How does a small protein hold on to a surface that offers little to bury? This site, on a DUF6129 domain-containing protein from Betaproteobacteria, combines a helix of small hydrophobic and charged side chains with strands and loops rich in polar groups. Any polar group that a binder covers loses its water and needs a new partner.

The target sequence: MIAAGVVERVAAAVVAASPTLLDIDLQHRLRAEFDGLRVVVCSDDDVPPRLSPAFGNARCNLYYLDAGEHCVKLTGDAEAASGLVVALLGEALGADGD

The starting binder, a 121-residue nanobody: QVQLQESGGGLVQPGGSLRLSCAASGFTISENDMYWVRQAPEKGLEWVSVILSSDGSAYYADSVKGRFTVSRDNAKNTLYLQMNSLKPEDAAQYYCAKAERYSPRRWKLVRGQGTQVTVSS

Predicted starting complex, target first:
């Protein structure tokens, strides 16, 4: 289970991080900042299109991750969640403003 | 219609201070996560800070942490950025912004015209 305030704080930490960080470096930073939280960073283009984000902002969508005993899968269920997927939206700031 | 108007920029010496203001209309600042972003010449936009609508918590880019403070005055529907200990690398056009969802998984950044901050000795 993931506390409601954690999702907001992770999303804000993504905003605060340098946009030049590689996905793996951002993942490492988030794991260090949110000790005990399983975090996966990827592109939002890699997330199945039927899933709705649990939270999001201009830089990322967040999805719940269910890392059960047998497999890792995305879930919409906060109670089943054991981690977060941070799915980057991939466009530079201001691209939509042009 | 959503509008944002930044003001308070100017010329300052290194180590100086400025306070930027952002007047909002067409929406309520306290109901939105609010951002400051900046753009230096020959660079893309850079996130500076965010203040969360839920509890007013603020987060800052590492490059400005400890020197900049974001705040809001909900009665005036106005966002502020207090900038202290300014450095030449802080010189940029500064924008306040909100994110708007335009599809289930896509957002756009709505920002004002910006205000220029110049730091020179």
């Amino acid at each position: 289970m993931i506390a409601a305030g954690v999702v907001e704080r992770v999303a804000a930490a993504v905003v605060a991080a340098s946009p030049t960080l590689l996905d793996i470096d951002l993942q490492h930073r988030l794991r260090a900042e949110f000790d005990g939280l399983r975090v996966v960073v990827c592109s939002d283009d890699d997330v199945p299109p039927r899933l709705s984000p649990a939270f999001g902002n201009a830089r990322c969508n967040l999805y719940y991750l269910d890392a059960g005993e047998h497999c890792v899968k995305l879930t919409g269920d906060a109670e089943a969640a054991s981690g977060l997927v941070v799915a980057l939206l991939g466009e530079a700031l201001g691209a939509d403003g042009d | 219609q959503v509008q944002l108007q930044e003001s308070g920029g100017g010329l300052v010496q290194p180590g100086g201070s400025l306070r930027l203001s952002c007047a909002a209309s067409g929406f309520t600042i306290s109901e939105n996560d609010m951002y400051w972003v900046r753009q230096a010449p020959e660079k893309g936009l850079e996130w500076v800070s965010v203040i969360l609508s839920s509890d007013g918590s603020a987060y800052y880019a590492d490059s400005v942490k400890g020197r900049f403070t974001v705040s809001r005055d909900n009665a005036k529907n106005t966002l502020y950025l207090q900038m202290n200990s300014l450095k030449p690398e802080d010189a940029a056009q500064y924008y306040c912004a909100k994110a708007e969802r335009y599809s289930p998984r896509r957002w756009k950044l709505v920002r004002g015209q910006g205000t220029q901050v110049t730091v020179s000795s």

Every structure and binding outcome here was computed, and none was measured at the bench. Numbering runs sequentially along each chain, without an antibody scheme. Each trial edited the current lead, the best binder so far, in its binding loops, CDR1 to CDR3.

Trial 1 was V50K/K108P. The binder's Val50, in CDR2, rested on target Ala12 and Val15, while its Lys108, in CDR3, had no steady partner. After these edits, the binder was predicted to bind far more loosely. No reliable complex emerged. A charge against a hydrophobic patch could be costly, as could a proline constraining CDR3.

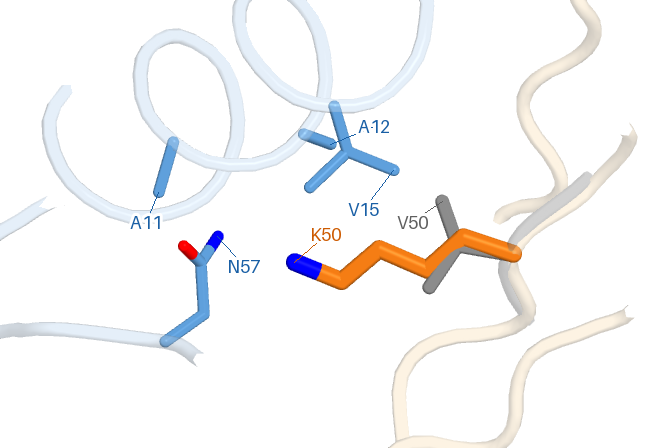
V50K laid onto the earlier pose, with the old side chain gray, the new one orange, and target Ala11, Ala12, Val15 and Asn57 blue. Dashes in these pictures mark polar contacts in a single prediction; only those that persist from model to model count as bonds in the text.

Trial 2 was Y35E/R105L. Tyr35 in CDR1 touched target Val15. Arg105 in CDR3 formed a salt bridge with target Asp44, lay against Val47 and Pro53, and hydrogen-bonded to Tyr63 and the backbones of Asp44, Val47, Pro48, Pro49, Leu51 and Asn61. When the binder took on both edits, its predicted engagement was severely impaired, and its placement became uncertain. Leucine cannot donate hydrogen bonds to loop carbonyls as arginine's side chain does, and glutamate is a poor neighbour for valine, so either edit may have hurt.

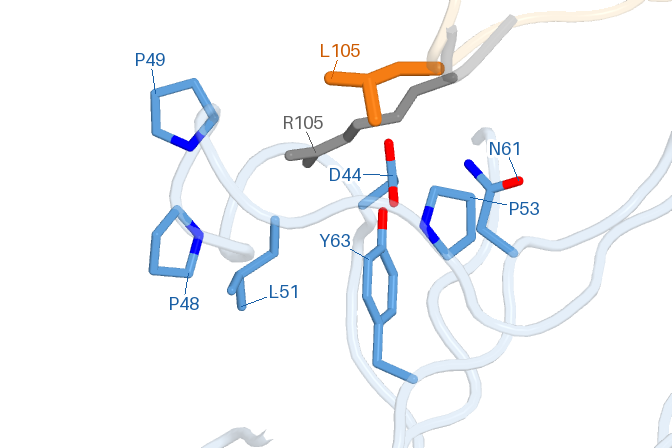
R105L laid onto the earlier pose, near target Asp44, Pro48, Pro49 and Tyr63.

Trial 3 was S54N/Y102H/R105H. Besides the arginine, it replaced binder Ser54, hydrogen-bonded to target Glu8, and binder Tyr102, which grazed target Asp96. The variant showed reduced binding in the prediction, with no dependable pose. Histidine, shorter and usually neutral, probably could not stand in for arginine, though its effect was not isolated.

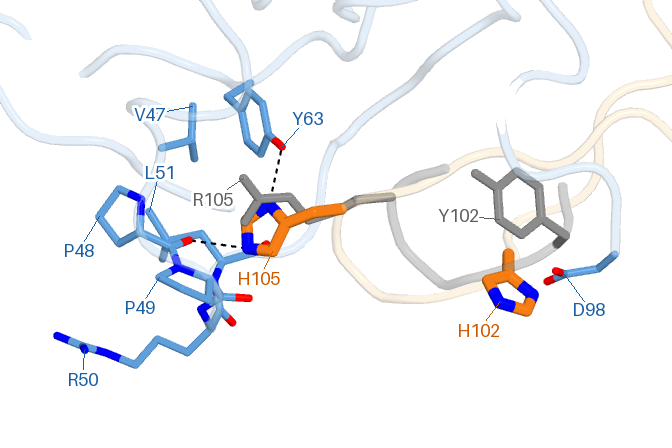
R105H and Y102H, with target Val47 to Leu51, Tyr63 and Asp98.

Trial 4, V50W/W107S, enlarged the valine facing the target helix and shrank CDR3's Trp107, which covered target Gly56 to Ala58 and hydrogen-bonded to Asn61 and the Asn57 backbone. This binder was a weaker predicted hit than the current lead and could not be placed with confidence. Crowding at the helix and lost tryptophan packing were both plausible causes.

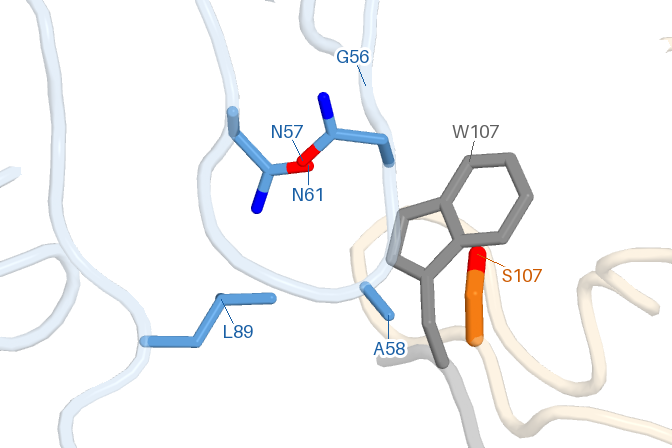
W107S beside target Gly56, Asn57, Ala58 and Asn61.

Trial 5, Y102K/W107S/K108Y, made the same tryptophan swap alongside edits at two binder positions with little target contact. The mutant was expected to bind about as avidly as the current lead, which stayed. Ser107 still touched target Asn57, Tyr108 reached target Gly97, and Lys102 found no lasting partner. Binder Arg106 moved its salt bridge from target Asp44 to Glu91. The large ring at 107 thus looked dispensable, casting suspicion on V50W in the previous trial.

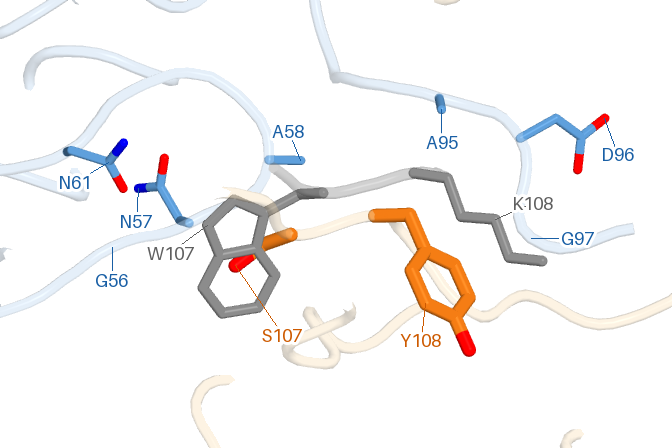
W107S and K108Y, with target Asn57, Asn61 and Gly97.

Trial 6, Y35F/Y59D, changed binder tyrosines lying on target Val15 and Ala12, respectively. After these edits, modelled binding was looser, and no clear pose remained. Phenylalanine keeps the ring at 35, so the likelier cost was a short, water-loving aspartate against the target's alanine.

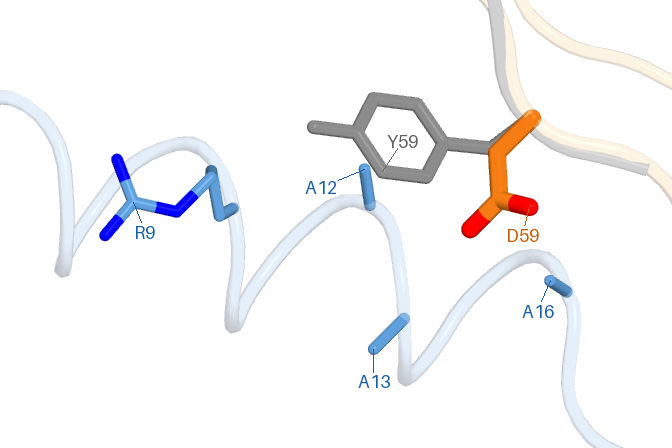
Y59D laid onto the earlier pose, near target Arg9, Ala12, Ala13 and Ala16.

Trial 7, A99V/R105L, enlarged a CDR3 alanine that skimmed target Ala58 and again removed the arginine paired with target Asp44. With this pair, computed engagement was impaired and the complex was poorly defined. Losing the arginine's polar network was again a likely cause, although the valine may have contributed.

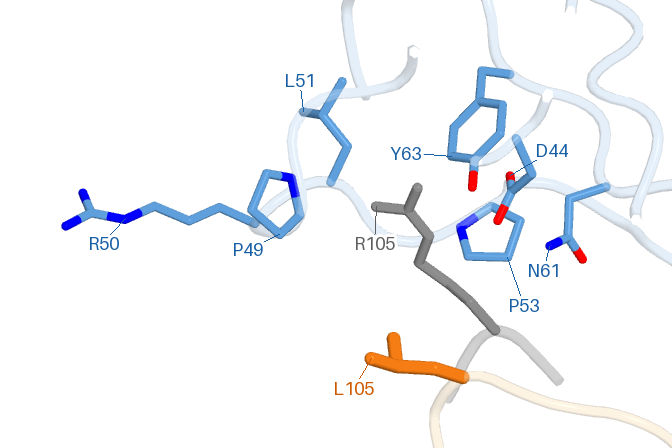
R105L laid onto the earlier pose, near target Asp44, Leu51, Asn61 and Tyr63.

Trial 8 was D33I/Y59W/L109R. Binder Asp33 had brushed target Phe55, while binder Tyr59 and Leu109 sat on target Ala12 and Ala58. The variant showed essentially unchanged predicted binding and was not kept. Ile33 packed against target Glu8 and Phe55, and Trp59 against target Arg9, Ala13 and Phe34. Arg109 made only glancing contacts, however, and the binder's framework lost some packing at Leu45 and Trp47. Gains and losses may have cancelled.

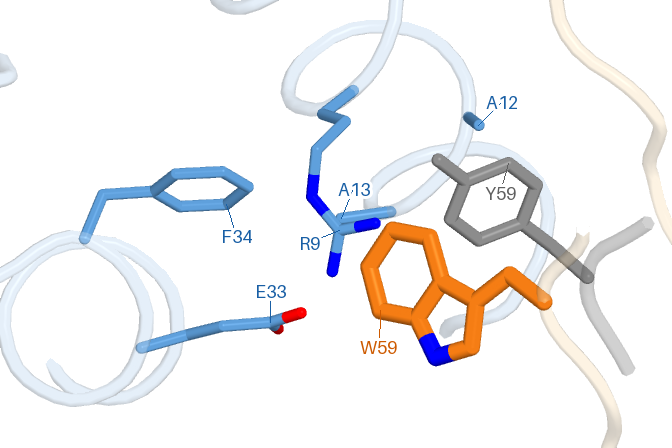
Y59W among target Arg9, Ala12, Ala13 and Phe34.

Trial 9, L52H/Y59V, changed CDR2's Leu52, which lay across target Glu8 and Ala12, and the tyrosine sharing that alanine. The result was a weaker predicted hit than the current lead, with no trustworthy pose. A more polar residue at 52 and a smaller one at 59 probably covered the helix less well.

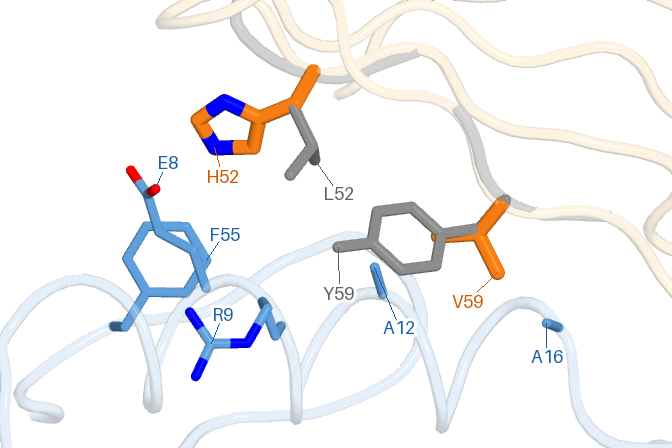
Y59V and L52H laid onto the earlier pose, near target Glu8, Arg9 and Ala12.

Trial 10, D33P/W107N, replaced the CDR1 aspartate near target Phe55 and the tryptophan over target Gly56 to Ala58. The mutant was expected to bind more avidly, and it became the current lead. Pro33 packed against target Glu8, while Asn107 kept the hydrogen bonds to target Asn61 and the Asn57 backbone. Binder Ser54 also gained a backbone hydrogen bond to target Glu8. A small amide apparently could do the tryptophan's polar work, and removing a negative charge near that glutamate may have helped, but neither edit was tested alone.

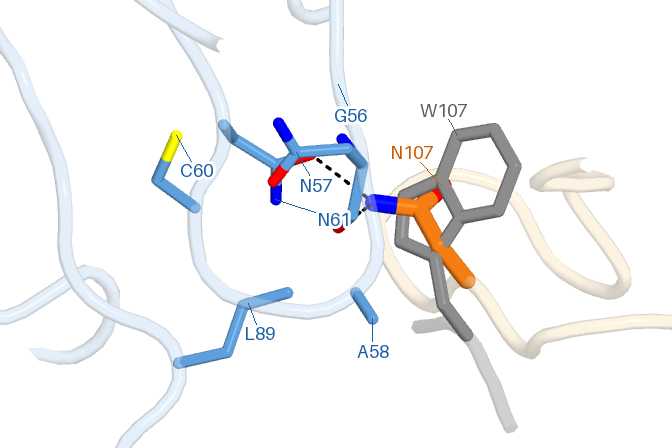
W107N beside target Gly56, Asn57, Ala58 and Asn61.

Trial 11, R105I/N107T, changed that new asparagine at target Asn57 and Asn61, along with the arginine at target Asp44. After these edits, the binder was predicted to bind more loosely. Ile105 retained only the backbone hydrogen bond to target Asn61, and Thr107 touched target Gly56 and Asn57 without hydrogen bonding. Packing seemed a poor substitute for polar partners here.

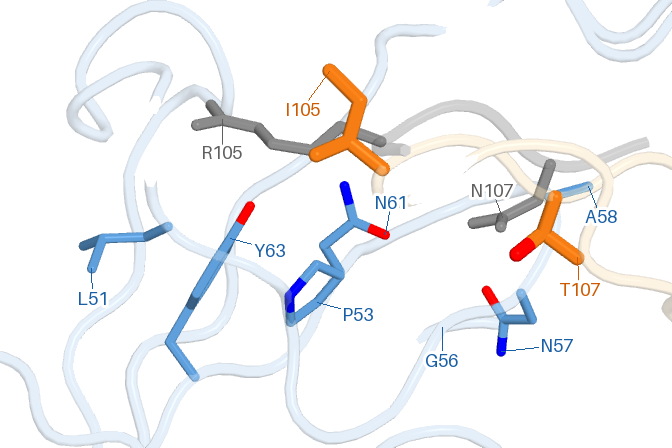
R105I and N107T, with target Pro53, Asn57, Asn61 and Tyr63.

Trial 12 was P33N/S53P. Both binder residues met target Glu8, Pro33 by packing and Ser53 through backbone and side-chain hydrogen bonds. Once the binder took on these edits, its predicted engagement was greatly impaired, leaving no credible pose. Proline has neither a backbone NH nor a hydroxyl to offer a carboxylate, which makes S53P a natural suspect, though P33N may share the blame.

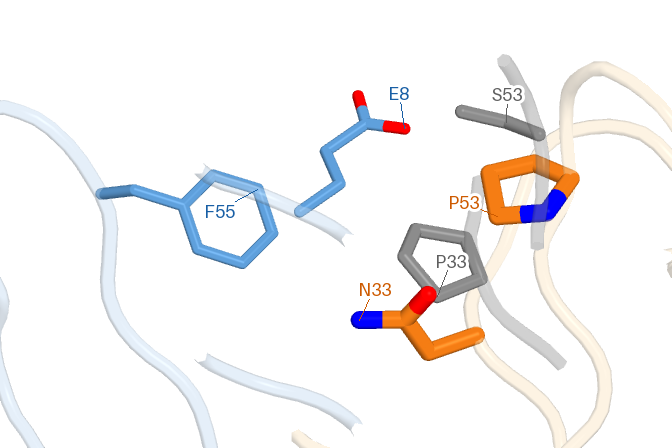
P33N and S53P, with target Glu8 and Phe55.

Trial 13, L52T/S53A/S54T, rewrote the CDR2 stretch in which Leu52 now touched target Glu8 and Arg9 and both serines hydrogen-bonded to that glutamate. The variant showed improved predicted binding and became the current lead. Thr52 kept the leucine's partners, Ala53 kept the backbone hydrogen bond, and Thr54 kept its bonds while adding packing on target Gly5. Binder Val50 regained target Ala12, although binder Asn107 lost its bond to target Asn61. The hydroxyl at 53 appeared unnecessary, and the extra methyl at 54 may have filled space beside the glycine.

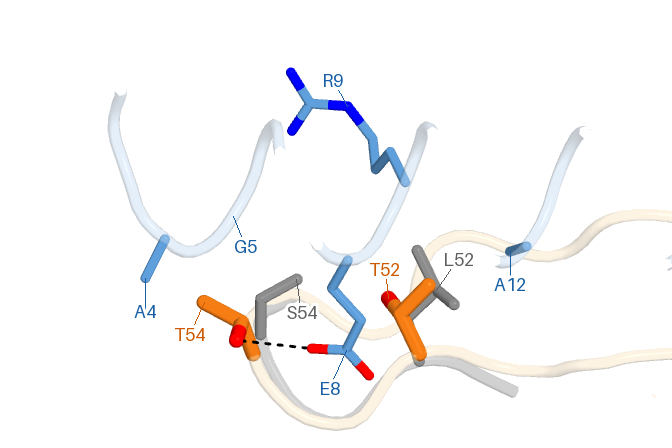
L52T and S54T against target Gly5, Glu8, Arg9 and Ala12.

Trial 14, P33A/T54S, trimmed the binder side chains packed against target Glu8 and Gly5. This binder was a weaker computed hit than the current lead. Ser54 preserved the hydrogen bonds but lost target Gly5, and Ala33 scarcely reached target Glu8. Small nonpolar contacts therefore seemed to matter, though the two losses could not be separated.

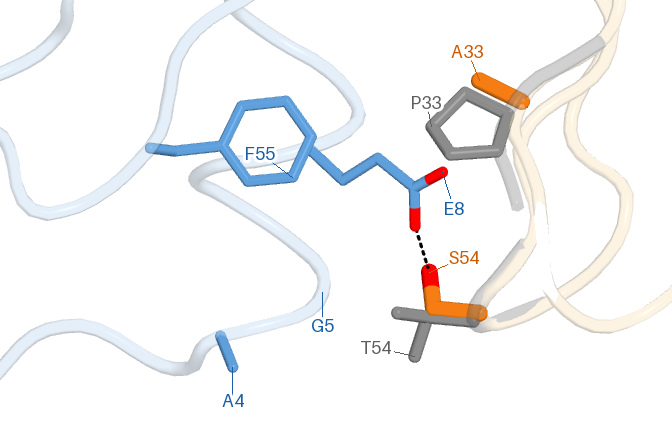
T54S and P33A, with target Gly5, Glu8 and Phe55.

Trial 15 was A58G/A99N. The binder's own Ala58, in CDR2, had no stable contact, and its Ala99 only brushed target Asn57. The mutant was expected to bind more avidly and took over as the current lead. Asn99 packed against target Asn57 and hydrogen-bonded to the backbone of target Ala58. That bond is the simplest explanation, but binder Gly58, still without a partner, may have let CDR2 settle differently: binder Val50 picked up target Val15, while binder Ser57 left target Arg9. Binder Pro33 also lost its packing on target Glu8.

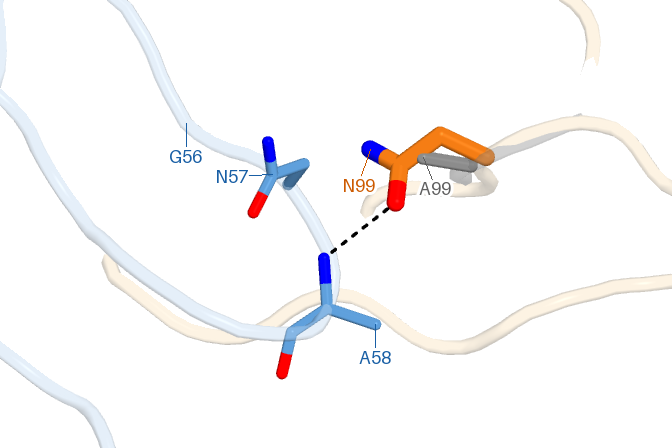
A99N beside target Gly56, Asn57 and Ala58.

Trial 16, S30G/E31N, altered two CDR1 residues with no persistent target contact. After these edits, the binder was predicted to bind much as before, and the current lead stayed. Neither replacement engaged the target, which probably explains the indifference.

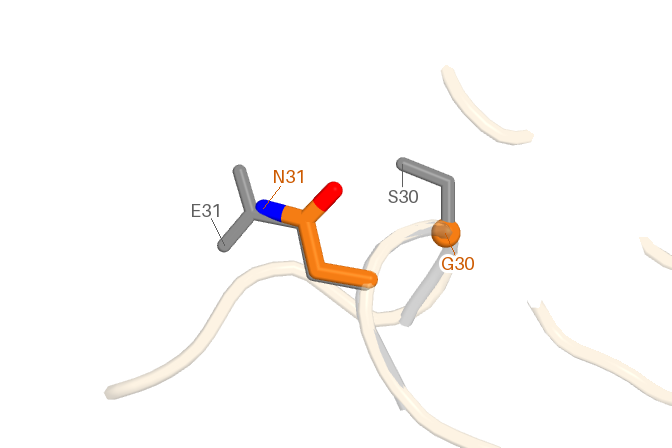
S30G and E31N, with no target residue close enough to draw.

Trial 17 was T54K/Y59W/R105F. Binder Thr54 had met target Gly5 and Glu8, Tyr59 had covered target Arg9, Ala12 and Ala13, and Arg105 had held target Asp44 and the following loop. With all three edits, modelled engagement was sharply impaired, and no convincing complex formed. Trp59 had been tolerated in trial 8, pointing toward the other edits: a phenylalanine ring lacks arginine's hydrogen-bond donors, and lysine may not fit where threonine did.

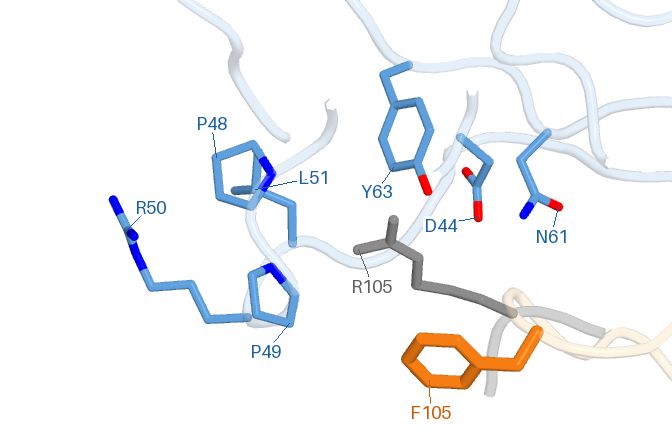
R105F among target Asp44, Pro48, Pro49, Leu51 and Tyr63.

Trial 18, S30G/G56S, changed a CDR1 and a CDR2 residue, neither in steady touch with the target. The mutant was expected to bind about as the current lead did and was not adopted. Both positions remained uninvolved. Binder Ser57 regained target Arg9 as binder Val50 lost target Val15, perhaps an even exchange.

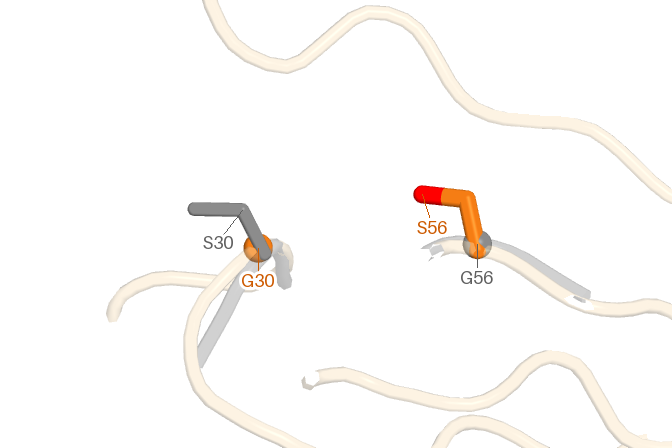
S30G and G56S, with no target residue near enough to show.

Trial 19, D55S/Y59L, replaced CDR2's Asp55, salt-bridged to target Arg9, and the tyrosine spanning target Arg9, Ala12 and Ala13. After these edits, predicted binding was looser. Ser55 found no partner, Leu59 reached only the two alanines, and binder Thr52 also slipped off target Arg9. Releasing that arginine probably explains the decline.

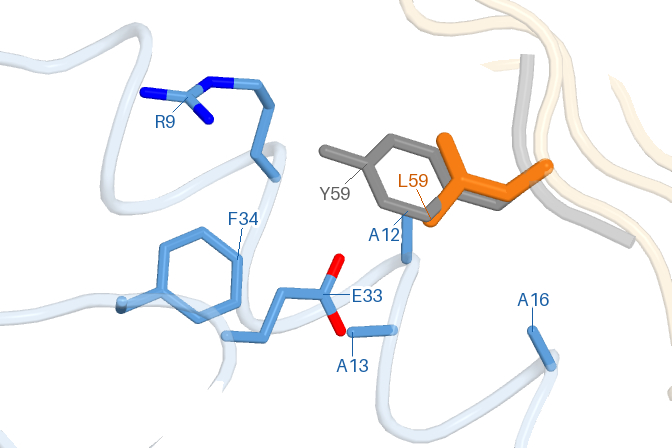
Y59L beside target Arg9, Ala12, Ala13 and Phe34.

The best design overall came from trial 15 and carried D33P/L52T/S53A/S54T/A58G/A99N/W107N. Its predicted binding was far better than that of the starting nanobody, although its interface was modelled with only moderate confidence.

Its sequence: QVQLQESGGGLVQPGGSLRLSCAASGFTISENPMYWVRQAPEKGLEWVSVITATDGSGYYADSVKGRFTVSRDNAKNTLYLQMNSLKPEDAAQYYCAKNERYSPRRNKLVRGQGTQVTVSS

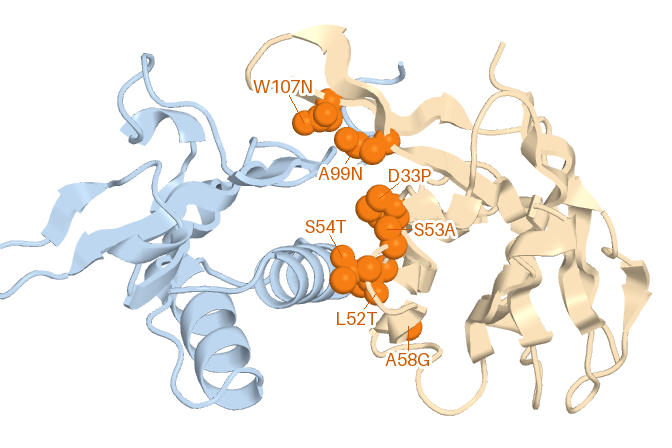
The whole final complex, with the target pale blue, the binder pale orange and the side chains that differ from the start as orange spheres.

Above all, the predictions favor arginine at binder position 105, where it can pair with target Asp44 and hydrogen-bond to the backbone of the adjoining loop. Every variant with leucine, isoleucine, histidine or phenylalanine there fared worse, though each carried other edits too. Elsewhere in CDR3, they favor asparagines at 99 and 107, compact partners for the backbone of target Ala58 and Asn57.

Along the target helix, they favor a CDR2 with a free backbone NH at 53 and a threonine at 54 for target Glu8 and Gly5, an aspartate at 55 for target Arg9, and an aromatic ring at 59. Proline at binder position 33, threonine at 52 and glycine at 58 each arrived in an improved design, with their own shares unresolved. Binder Tyr35, Trp47 and Val50 supply hydrophobic cover for target Val15, and framework Val37, Leu45 and Trp47 do the same for target Leu93.

Binder positions 30, 31 and 56 appear tolerant. The changes to avoid, as far as these combined edits can show, are charge or bulk at 50, an acid at 35, proline at 53, a small or aliphatic side chain at 59, and giving up the arginine at 105.